Designing a minibinder against a bacterial histidine kinase

The starting design was an 89-residue helical minibinder that sat with its second and third helices against a bacterial histidine kinase, whose sequence here may represent a single domain.

Target: MLSQDDQRRMAQALIHTASDGIVYSDDQGVIRFWNEGAERIFGFTAAEALGKSLDLIIPERQRAIHWEGYARVMATGKSRYEKGALLSVPALHKDGRRISVEFTIVPIHDDQGAMMGMASVMRDVTARFEELKALRKQLAGR

Starting binder: GYEELKEELKEIIERYFPDADEKLLDYMLYLAMSFFKDGDLDVDDMRASFIYALYVFGDDDITAGTKERAFRLAEEVIEEMKEYLEEQQ

Backbone model:
């Protein structure tokens, strides 16, 4: 059985060094944690991302619907993403290019049960998404 | 004109998702019109955006059938946009 100190060490190692992007945003959608995976996926360093809005990585077209969903999760404490359904959505790299990101979110509550924000686990699926698009064109073209 | 296209796209969306409430319908129409405004006729990006709206505001689970309906919707929306653009010439 792991001690509480060992559990804490394991958790910190996982969130900092995971190949997946791990991002925490507060109740206003401000980025408060940005791991090495997020730096690789999006191109922004933690120093560049911390304190910024999630708009940093959200294409303009998607911002309104993203913020409506964010407000809903903050109000209810629940997310449909927790059912294991993964979304592949467009996102922005620092250099301006579009990437495709697959993610899940975890609502975070304080000791009183109030919503504090959301942790997101993210994966760059741009290559897979482009491969699926190419296959779909082949099948449509016959 | 522009308002005629918007009405046509709304009717198309309603055919594919007849149980969508007004808020979901309005967001899906907003997305379609945003693609049109940008000249963006990429069917796969449009279907991804529709699926995202369904995740945020829909009541039903997103199944393979839901994804297929979103794809067919995006195809028909793009075809309607193309027809509108050709008629403007």

The binder's Ser34, Phe35, Asp38 and Asp40 gathered around target Arg61, while its Asp42, Asp44 and Asp45 formed salt bridges with target Lys133, Arg136 and Arg98. Binder Ile51, Tyr52, Tyr55, Val56 and Phe57 covered a more hydrophobic surface around target Ile65 and Leu87.

All structures here were modelled, so every effect on binding is a prediction rather than a measurement. Each variant carried mutations in the binder alone and was compared with its parent, the best design so far, which we will call the incumbent.

1. The first variant had leucine in place of Phe35, which rested against target Arg61, and glutamate in place of Asp61, a loop residue that grazed target Arg80. Predicted binding was reduced, and the starting design stayed. The complex could not be modelled reliably, leaving it unclear which mutation was responsible.

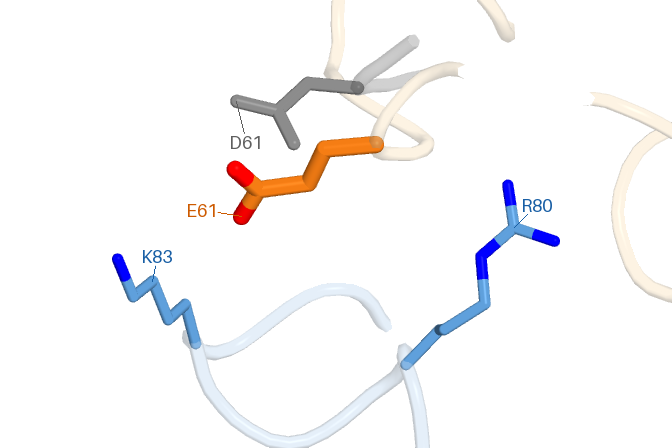
Glutamate in place of binder Asp61 near target Arg80 and Lys83, with the old side chain gray, the new one orange and target residues blue. In every panel, a dashed line is a polar contact in that particular model; the discussion ignores those that don't recur across predictions.

2. Next, on the second helix, came tyrosine in place of Lys23 and glutamate in place of Ser34. The lysine had paired with target Glu68, and the serine had hydrogen-bonded to target Arg61. This variant scored far below the incumbent, with no dependable placement on the target. Tyrosine cannot supply lysine's charge, and glutamate may have crowded the arginine.

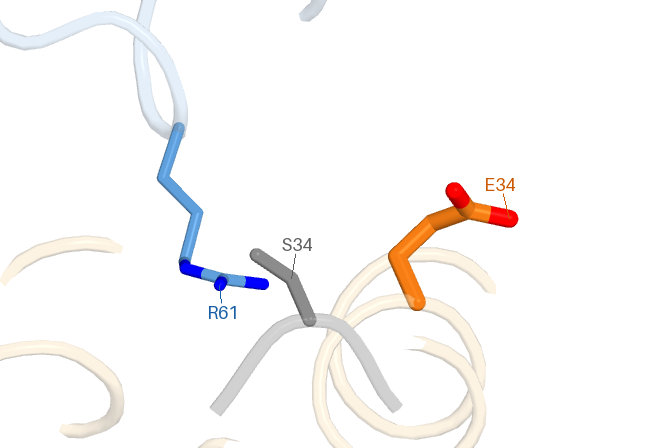
Glutamate in place of binder Ser34, beside target Arg61.

3. This variant combined asparagine in place of Asp38, valine in place of Ala53 and tryptophan in place of Phe57. Asp38 had formed a salt bridge with target Arg61, Ala53 had brushed target Ile65, and Phe57 had lain against target Ile65 and Glu68. The combination was computed to be unfavorable. No clear pose emerged, though lost charge and added bulk were both plausible causes.

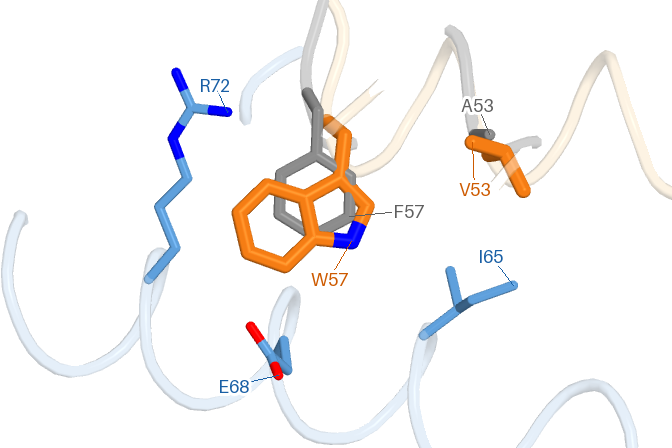
Tryptophan in place of binder Phe57 and valine in place of Ala53, with target Ile65, Glu68 and Arg72.

4. Methionine in place of Phe57, over target Ile65 and Glu68, came with glutamine in place of the binder's own Glu68, which had no lasting target contact. Predicted binding was improved, and both mutations were carried forward. Met57 kept the packing against target Ile65, and binder Tyr55 gained a hydrogen bond to the backbone of target Arg80. A flexible side chain may have let the third helix settle better, although the two mutations were not separated.

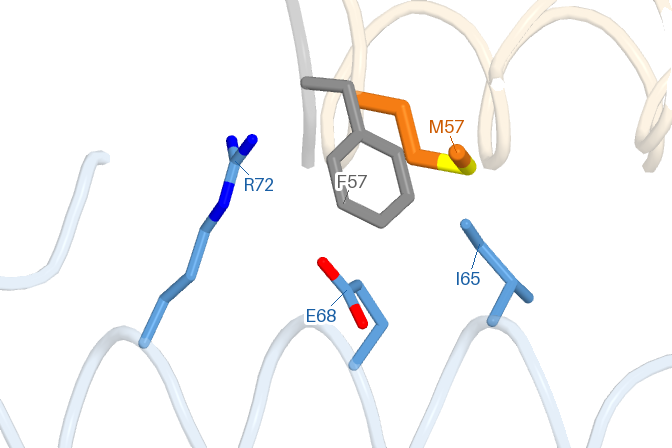
Methionine in place of binder Phe57, near target Ile65, Glu68 and Arg72.

5. Then came histidine in place of Lys23, the partner of target Glu68, and tyrosine in place of Asp44, which lay against target Lys133 and paired with target Arg136. The modelled interaction got much weaker. The binder's position was uncertain, but exchanging salt-bridging residues for largely neutral rings probably cost electrostatic attraction.

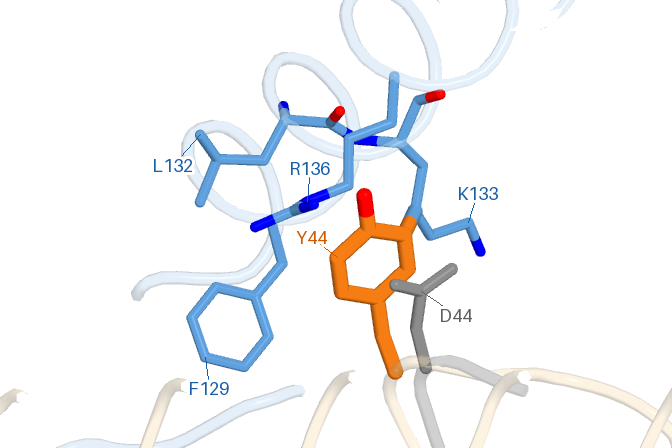
Tyrosine in place of binder Asp44, among target Phe129, Leu132, Lys133 and Arg136.

6. The next variant had aspartate in place of Ser49, glutamine in place of Met57 and leucine in place of Phe71. The old residues had touched target Gln62, Ile65 and Arg136, respectively. Predicted binding was essentially unchanged, and the incumbent stayed. Each replacement kept its partner, and Asp49 added salt bridges to target Arg61 and Arg98. The contacts did not explain why these brought no net gain.

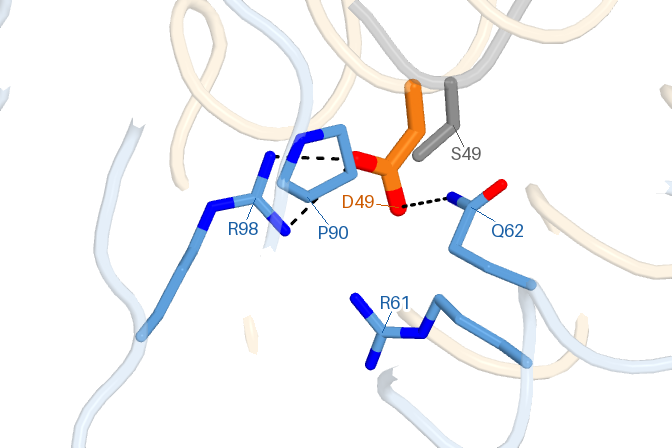
Aspartate in place of binder Ser49, with target Arg61, Gln62 and Arg98.

7. A single mutation put serine in place of Asp45, a third-helix residue that in this incumbent only skimmed target Phe129. The variant scored far below the incumbent and had no trustworthy pose. So faint a contact did not account for the loss, although the aspartate's pairing with target Arg98 in the starting model suggested a polar role that serine might be too short to fill.

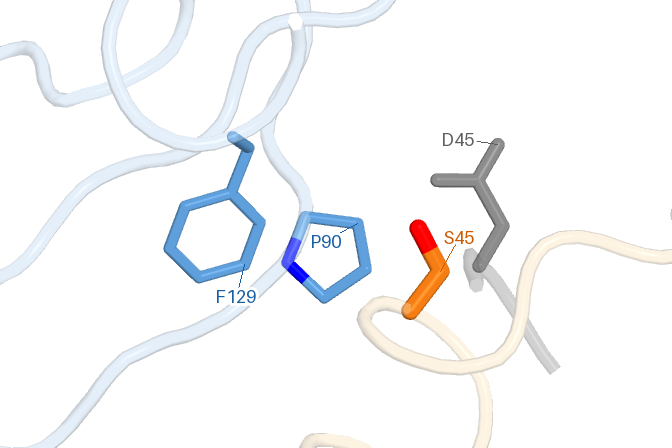
Serine in place of binder Asp45, near target Pro90 and Phe129.

8. Lysine in place of Leu31 accompanied valine in place of Tyr55 and isoleucine in place of Val56. Leu31 had leaned on target Arg61, and Val56 on target Ile65 and Glu68. Tyr55 had hydrogen-bonded to the target backbone at Arg80 and Tyr81 and covered target Ala85 and Leu87. Predicted binding was greatly reduced, and no reliable complex emerged. Losing the broad aromatic ring or placing a positive charge beside arginine could each have contributed.

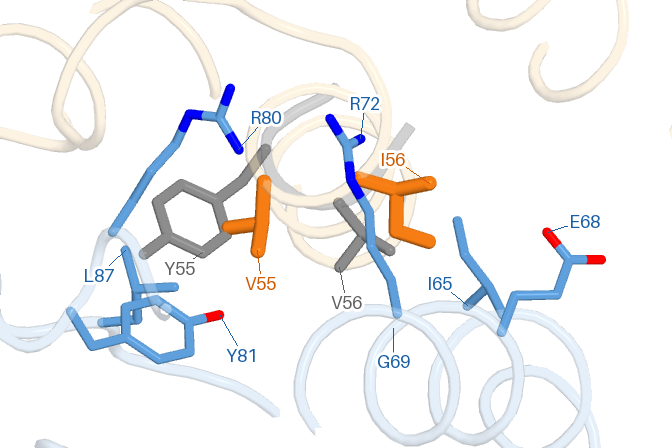
Valine in place of binder Tyr55 and isoleucine in place of Val56, with target Ile65, Arg80, Tyr81 and Leu87.

9. Arginine in place of Leu31 and tyrosine in place of Asp40 both altered neighbors of target Arg61, which the leucine had packed against and the aspartate had held by charge. The pair was computed to be strongly unfavorable. Without a dependable pose the reason remained an inference: the target arginine would have lost an acidic partner and acquired a repelling one.

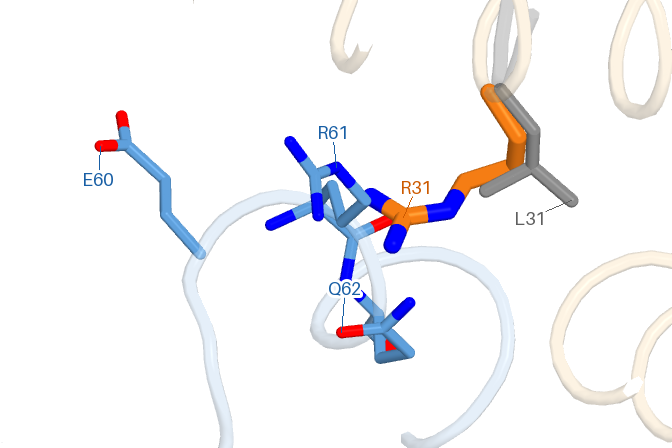
Arginine in place of binder Leu31, laid onto the earlier design's pose beside target Glu60, Arg61 and Gln62.

10. On the third helix came glutamate in place of Ala48, which had scarcely reached target Ser88. The modelled interaction got stronger, and this variant became the incumbent. Glu48 formed a salt bridge with target Arg98, hydrogen-bonded to target Ser88 and Ser100, and lay against target Val89, Pro90 and Phe129. Binder Asp42 also gained a salt bridge to target Lys137. Glutamate apparently filled unused space while delivering its charge to complementary partners.

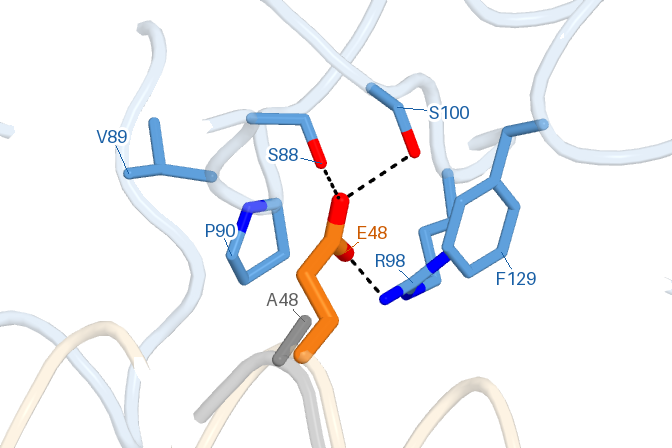
Glutamate in place of binder Ala48, among target Ser88, Pro90, Arg98, Ser100 and Phe129.

11. Alanine in place of Asp42 changed a loop residue that had paired with target Lys133 and Lys137. Predicted binding was reduced. The alanine made no persistent contact, and because this mutation stood alone, it suggested that the aspartate's attraction to those lysines helped support the interface.

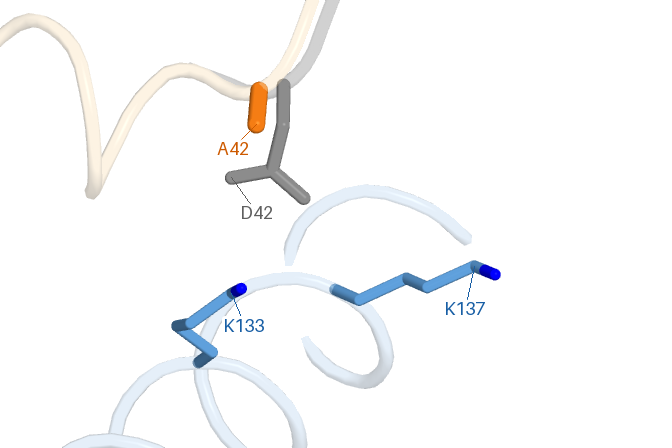
Alanine in place of binder Asp42, near target Lys133 and Lys137.

12. This variant had arginine in place of Asp45, by now paired with target Arg98 and Lys133, and aspartate in place of Phe71, which rested on target Arg136. It scored far below the incumbent. Arg45 found target Ser100, Phe129 and Glu130, but Asp71 had no stable partner, and binder Glu48 and Asp42 lost their bridges to target Arg98 and Lys137, respectively. The new contacts seemingly could not repay that disruption.

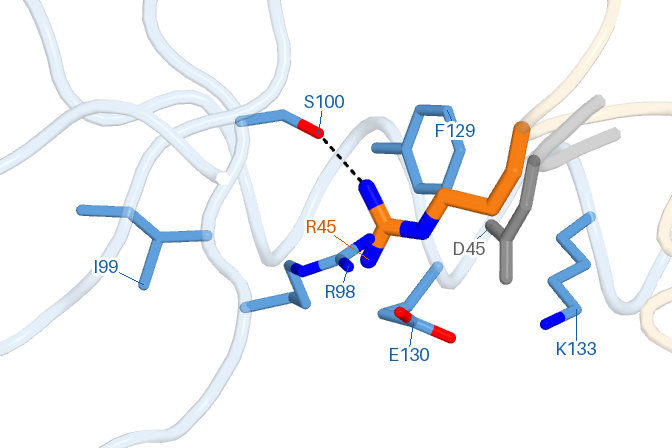
Arginine in place of binder Asp45, with target Arg98, Ser100, Phe129, Glu130 and Lys133.

13. Next were lysine in place of Tyr30, glutamine in place of Asp42 and histidine in place of Ala53. Tyr30 had flanked target Arg61, Asp42 had bridged target Lys133 and Lys137, and Ala53 had lightly touched target Ile65. Predicted binding was sharply reduced, and the pose was unresolved. Repulsion, lost salt bridges and crowding were all possible causes.

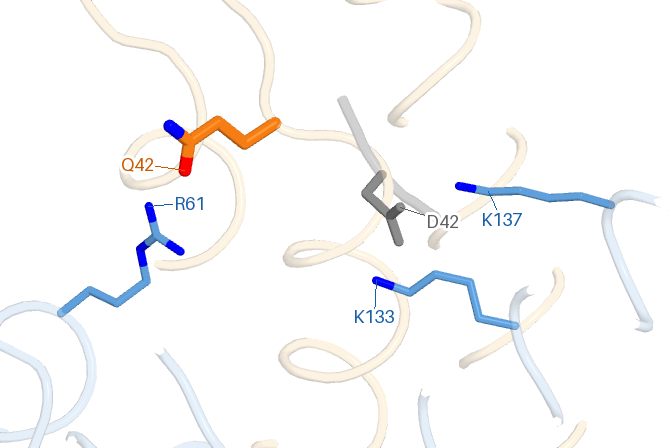
Glutamine in place of binder Asp42, superimposed on the earlier design's pose with target Arg61, Lys133 and Lys137.

14. Lysine in place of Asp45, the partner of target Arg98 and Lys133, came with isoleucine in place of Val77, a fourth-helix residue without regular target contact. The modelled interaction got far weaker, and the binder could not be placed with confidence. A positive charge facing basic residues was the likelier cause, though it was not tested alone.

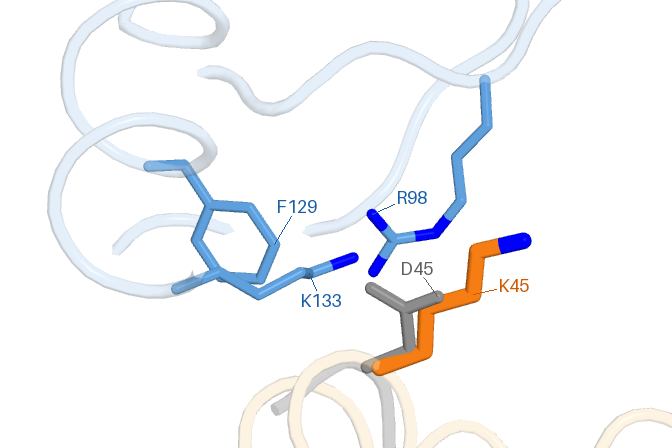
Lysine in place of binder Asp45, laid onto the earlier design's pose near target Arg98, Phe129 and Lys133.

15. The third helix then received tyrosine in place of Arg47, alanine in place of Glu48 and valine in place of Ile51. Arg47 had sat near the like charge of target Arg136, Glu48 had engaged target Ser88, Arg98 and Ser100, and Ile51 had covered target Leu87. This variant scored below the incumbent. Tyr47 found no steady partner, while Ala48 and Val51 only grazed the target. The shorter side chains probably cost more than any relief of repulsion returned.

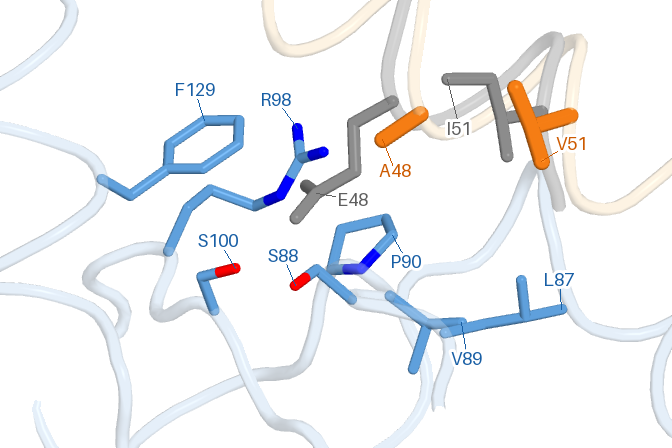
Alanine in place of binder Glu48 and valine in place of Ile51, with target Leu87, Ser88, Arg98 and Ser100.

16. Glutamate in place of Tyr30 and glutamate in place of Asp38, both neighbors of target Arg61, accompanied tyrosine in place of Glu48, the partner of target Ser88, Arg98 and Ser100. The set was computed to be highly unfavorable. Glu38 kept its salt bridge, but Glu30 lost touch with the target, and Tyr48 merely rested against target Ser88 and Phe129. Bulk apparently did not substitute for polar bonds, though the other mutations may have shared the cost.

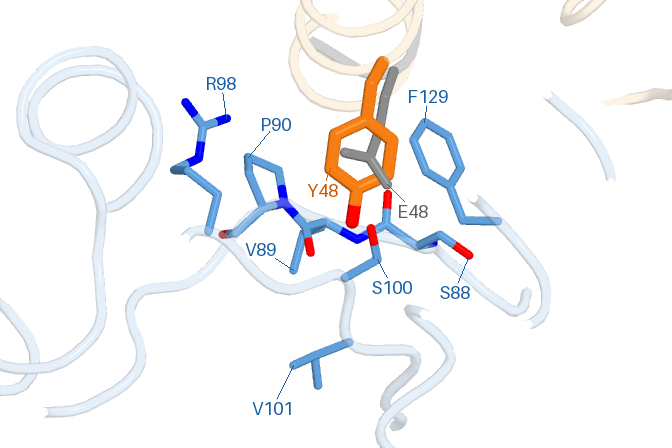
Tyrosine in place of binder Glu48, among target Ser88, Arg98, Ser100 and Phe129.

17. Asparagine in place of Ser49, which hydrogen-bonded to target Gln62, was paired with isoleucine in place of Met57, which lay on target Ile65. The variant scored about level with the incumbent and was not kept. Both contacts survived, Ile57 also reached target Glu68, and contacts elsewhere came and went. These positions seemed to tolerate some variety.

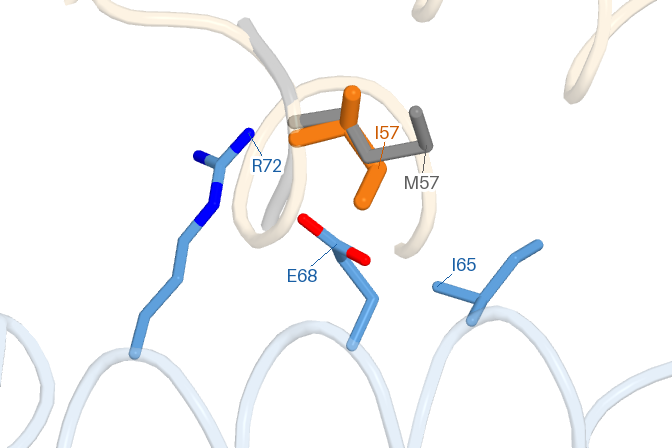
Isoleucine in place of binder Met57, near target Ile65, Glu68 and Arg72.

18. Then came histidine in place of Glu48, the acid facing target Arg98, and tyrosine in place of Lys67, which just reached target Leu87. Predicted binding was greatly reduced. His48 packed into the same site and hydrogen-bonded to target Ser88 and the backbone of Val89, but made no salt bridge, while Tyr67 had no lasting contact. This pointed to the value of negative charge at binder position 48, without isolating it.

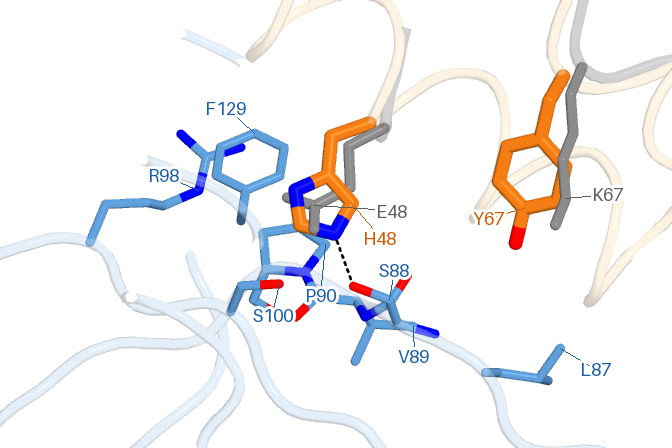
Histidine in place of binder Glu48 and tyrosine in place of Lys67, with target Leu87, Ser88, Val89 and Arg98.

19. This variant had asparagine in place of Asp45, aspartate in place of Ser49 and valine in place of Ile62. Asp45 had paired with target Arg98 and Lys133, Ser49 had hydrogen-bonded to target Gln62, and Ile62 had leaned on target Leu87. It scored above the incumbent, and all three mutations were kept. Asn45 hydrogen-bonded to target Arg98, Asp49 formed a salt bridge with that arginine while retaining target Gln62, and Val62 made no steady contact. Binder Lys67 gained a hydrogen bond to the backbone of target Leu86. Since Asp49 had earlier brought no net gain alongside Asp45, moving the charge may have suited the site better than adding one, though the other mutations differed too.

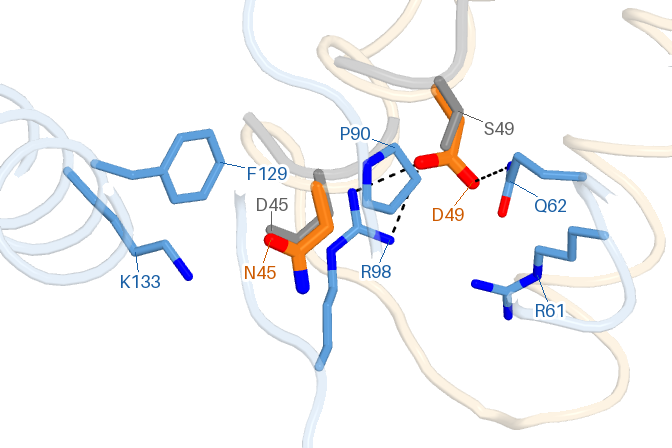
Asparagine in place of binder Asp45 and aspartate in place of Ser49, with target Arg61, Gln62, Arg98 and Lys133.

That last variant was the best overall, with a confidently modelled interface and predicted binding greatly improved over the start. Its new residues were Asn45, Glu48, Asp49, Met57, Val62 and Gln68.

Final binder: GYEELKEELKEIIERYFPDADEKLLDYMLYLAMSFFKDGDLDVDNMREDFIYALYVMGDDDVTAGTKQRAFRLAEEVIEEMKEYLEEQQ

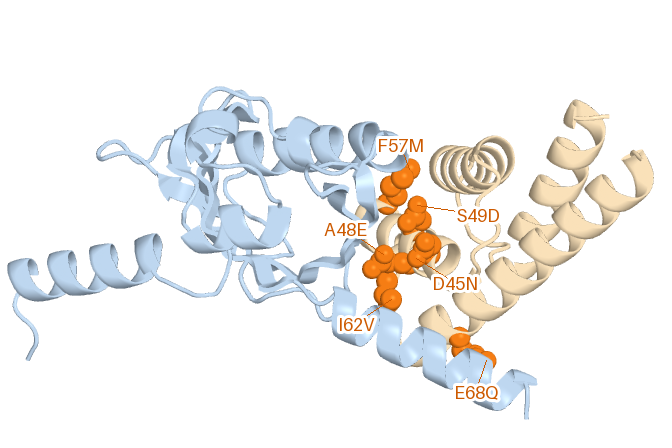
The whole final complex, with the target pale blue, the binder pale orange and side chains that differ from the start as orange spheres.

So what did this target want? The predictions favored acidic and polar side chains facing its basic surface. The clearest case was glutamate at binder position 48, long enough to reach target Arg98, Ser88 and Ser100. Single mutations also supported aspartate over alanine at 42, opposite target Lys133, and over serine at 45. Asparagine served at 45 when Glu48 and Asp49 supplied charge nearby.

The remaining preferences rested on contacts and combined mutations, and so were less certain. The favored models surrounded target Arg61 with binder Asp38 and Asp40 for charge, Ser34 for hydrogen bonding, and Tyr30, Leu31 and Phe35 for packing. They paired binder Lys23 with target Glu68 and binder Asp44 with target Arg136. They also covered the patch around target Ile65 and Leu87 with the binder's hydrophobic Ile51, Tyr52, Tyr55 and Val56, while position 57 accepted methionine, glutamine or isoleucine.

The predictions argued against positive charge at binder positions 30, 31 and 45, smaller side chains at 51 and 55, and alanine or a ring in place of Glu48.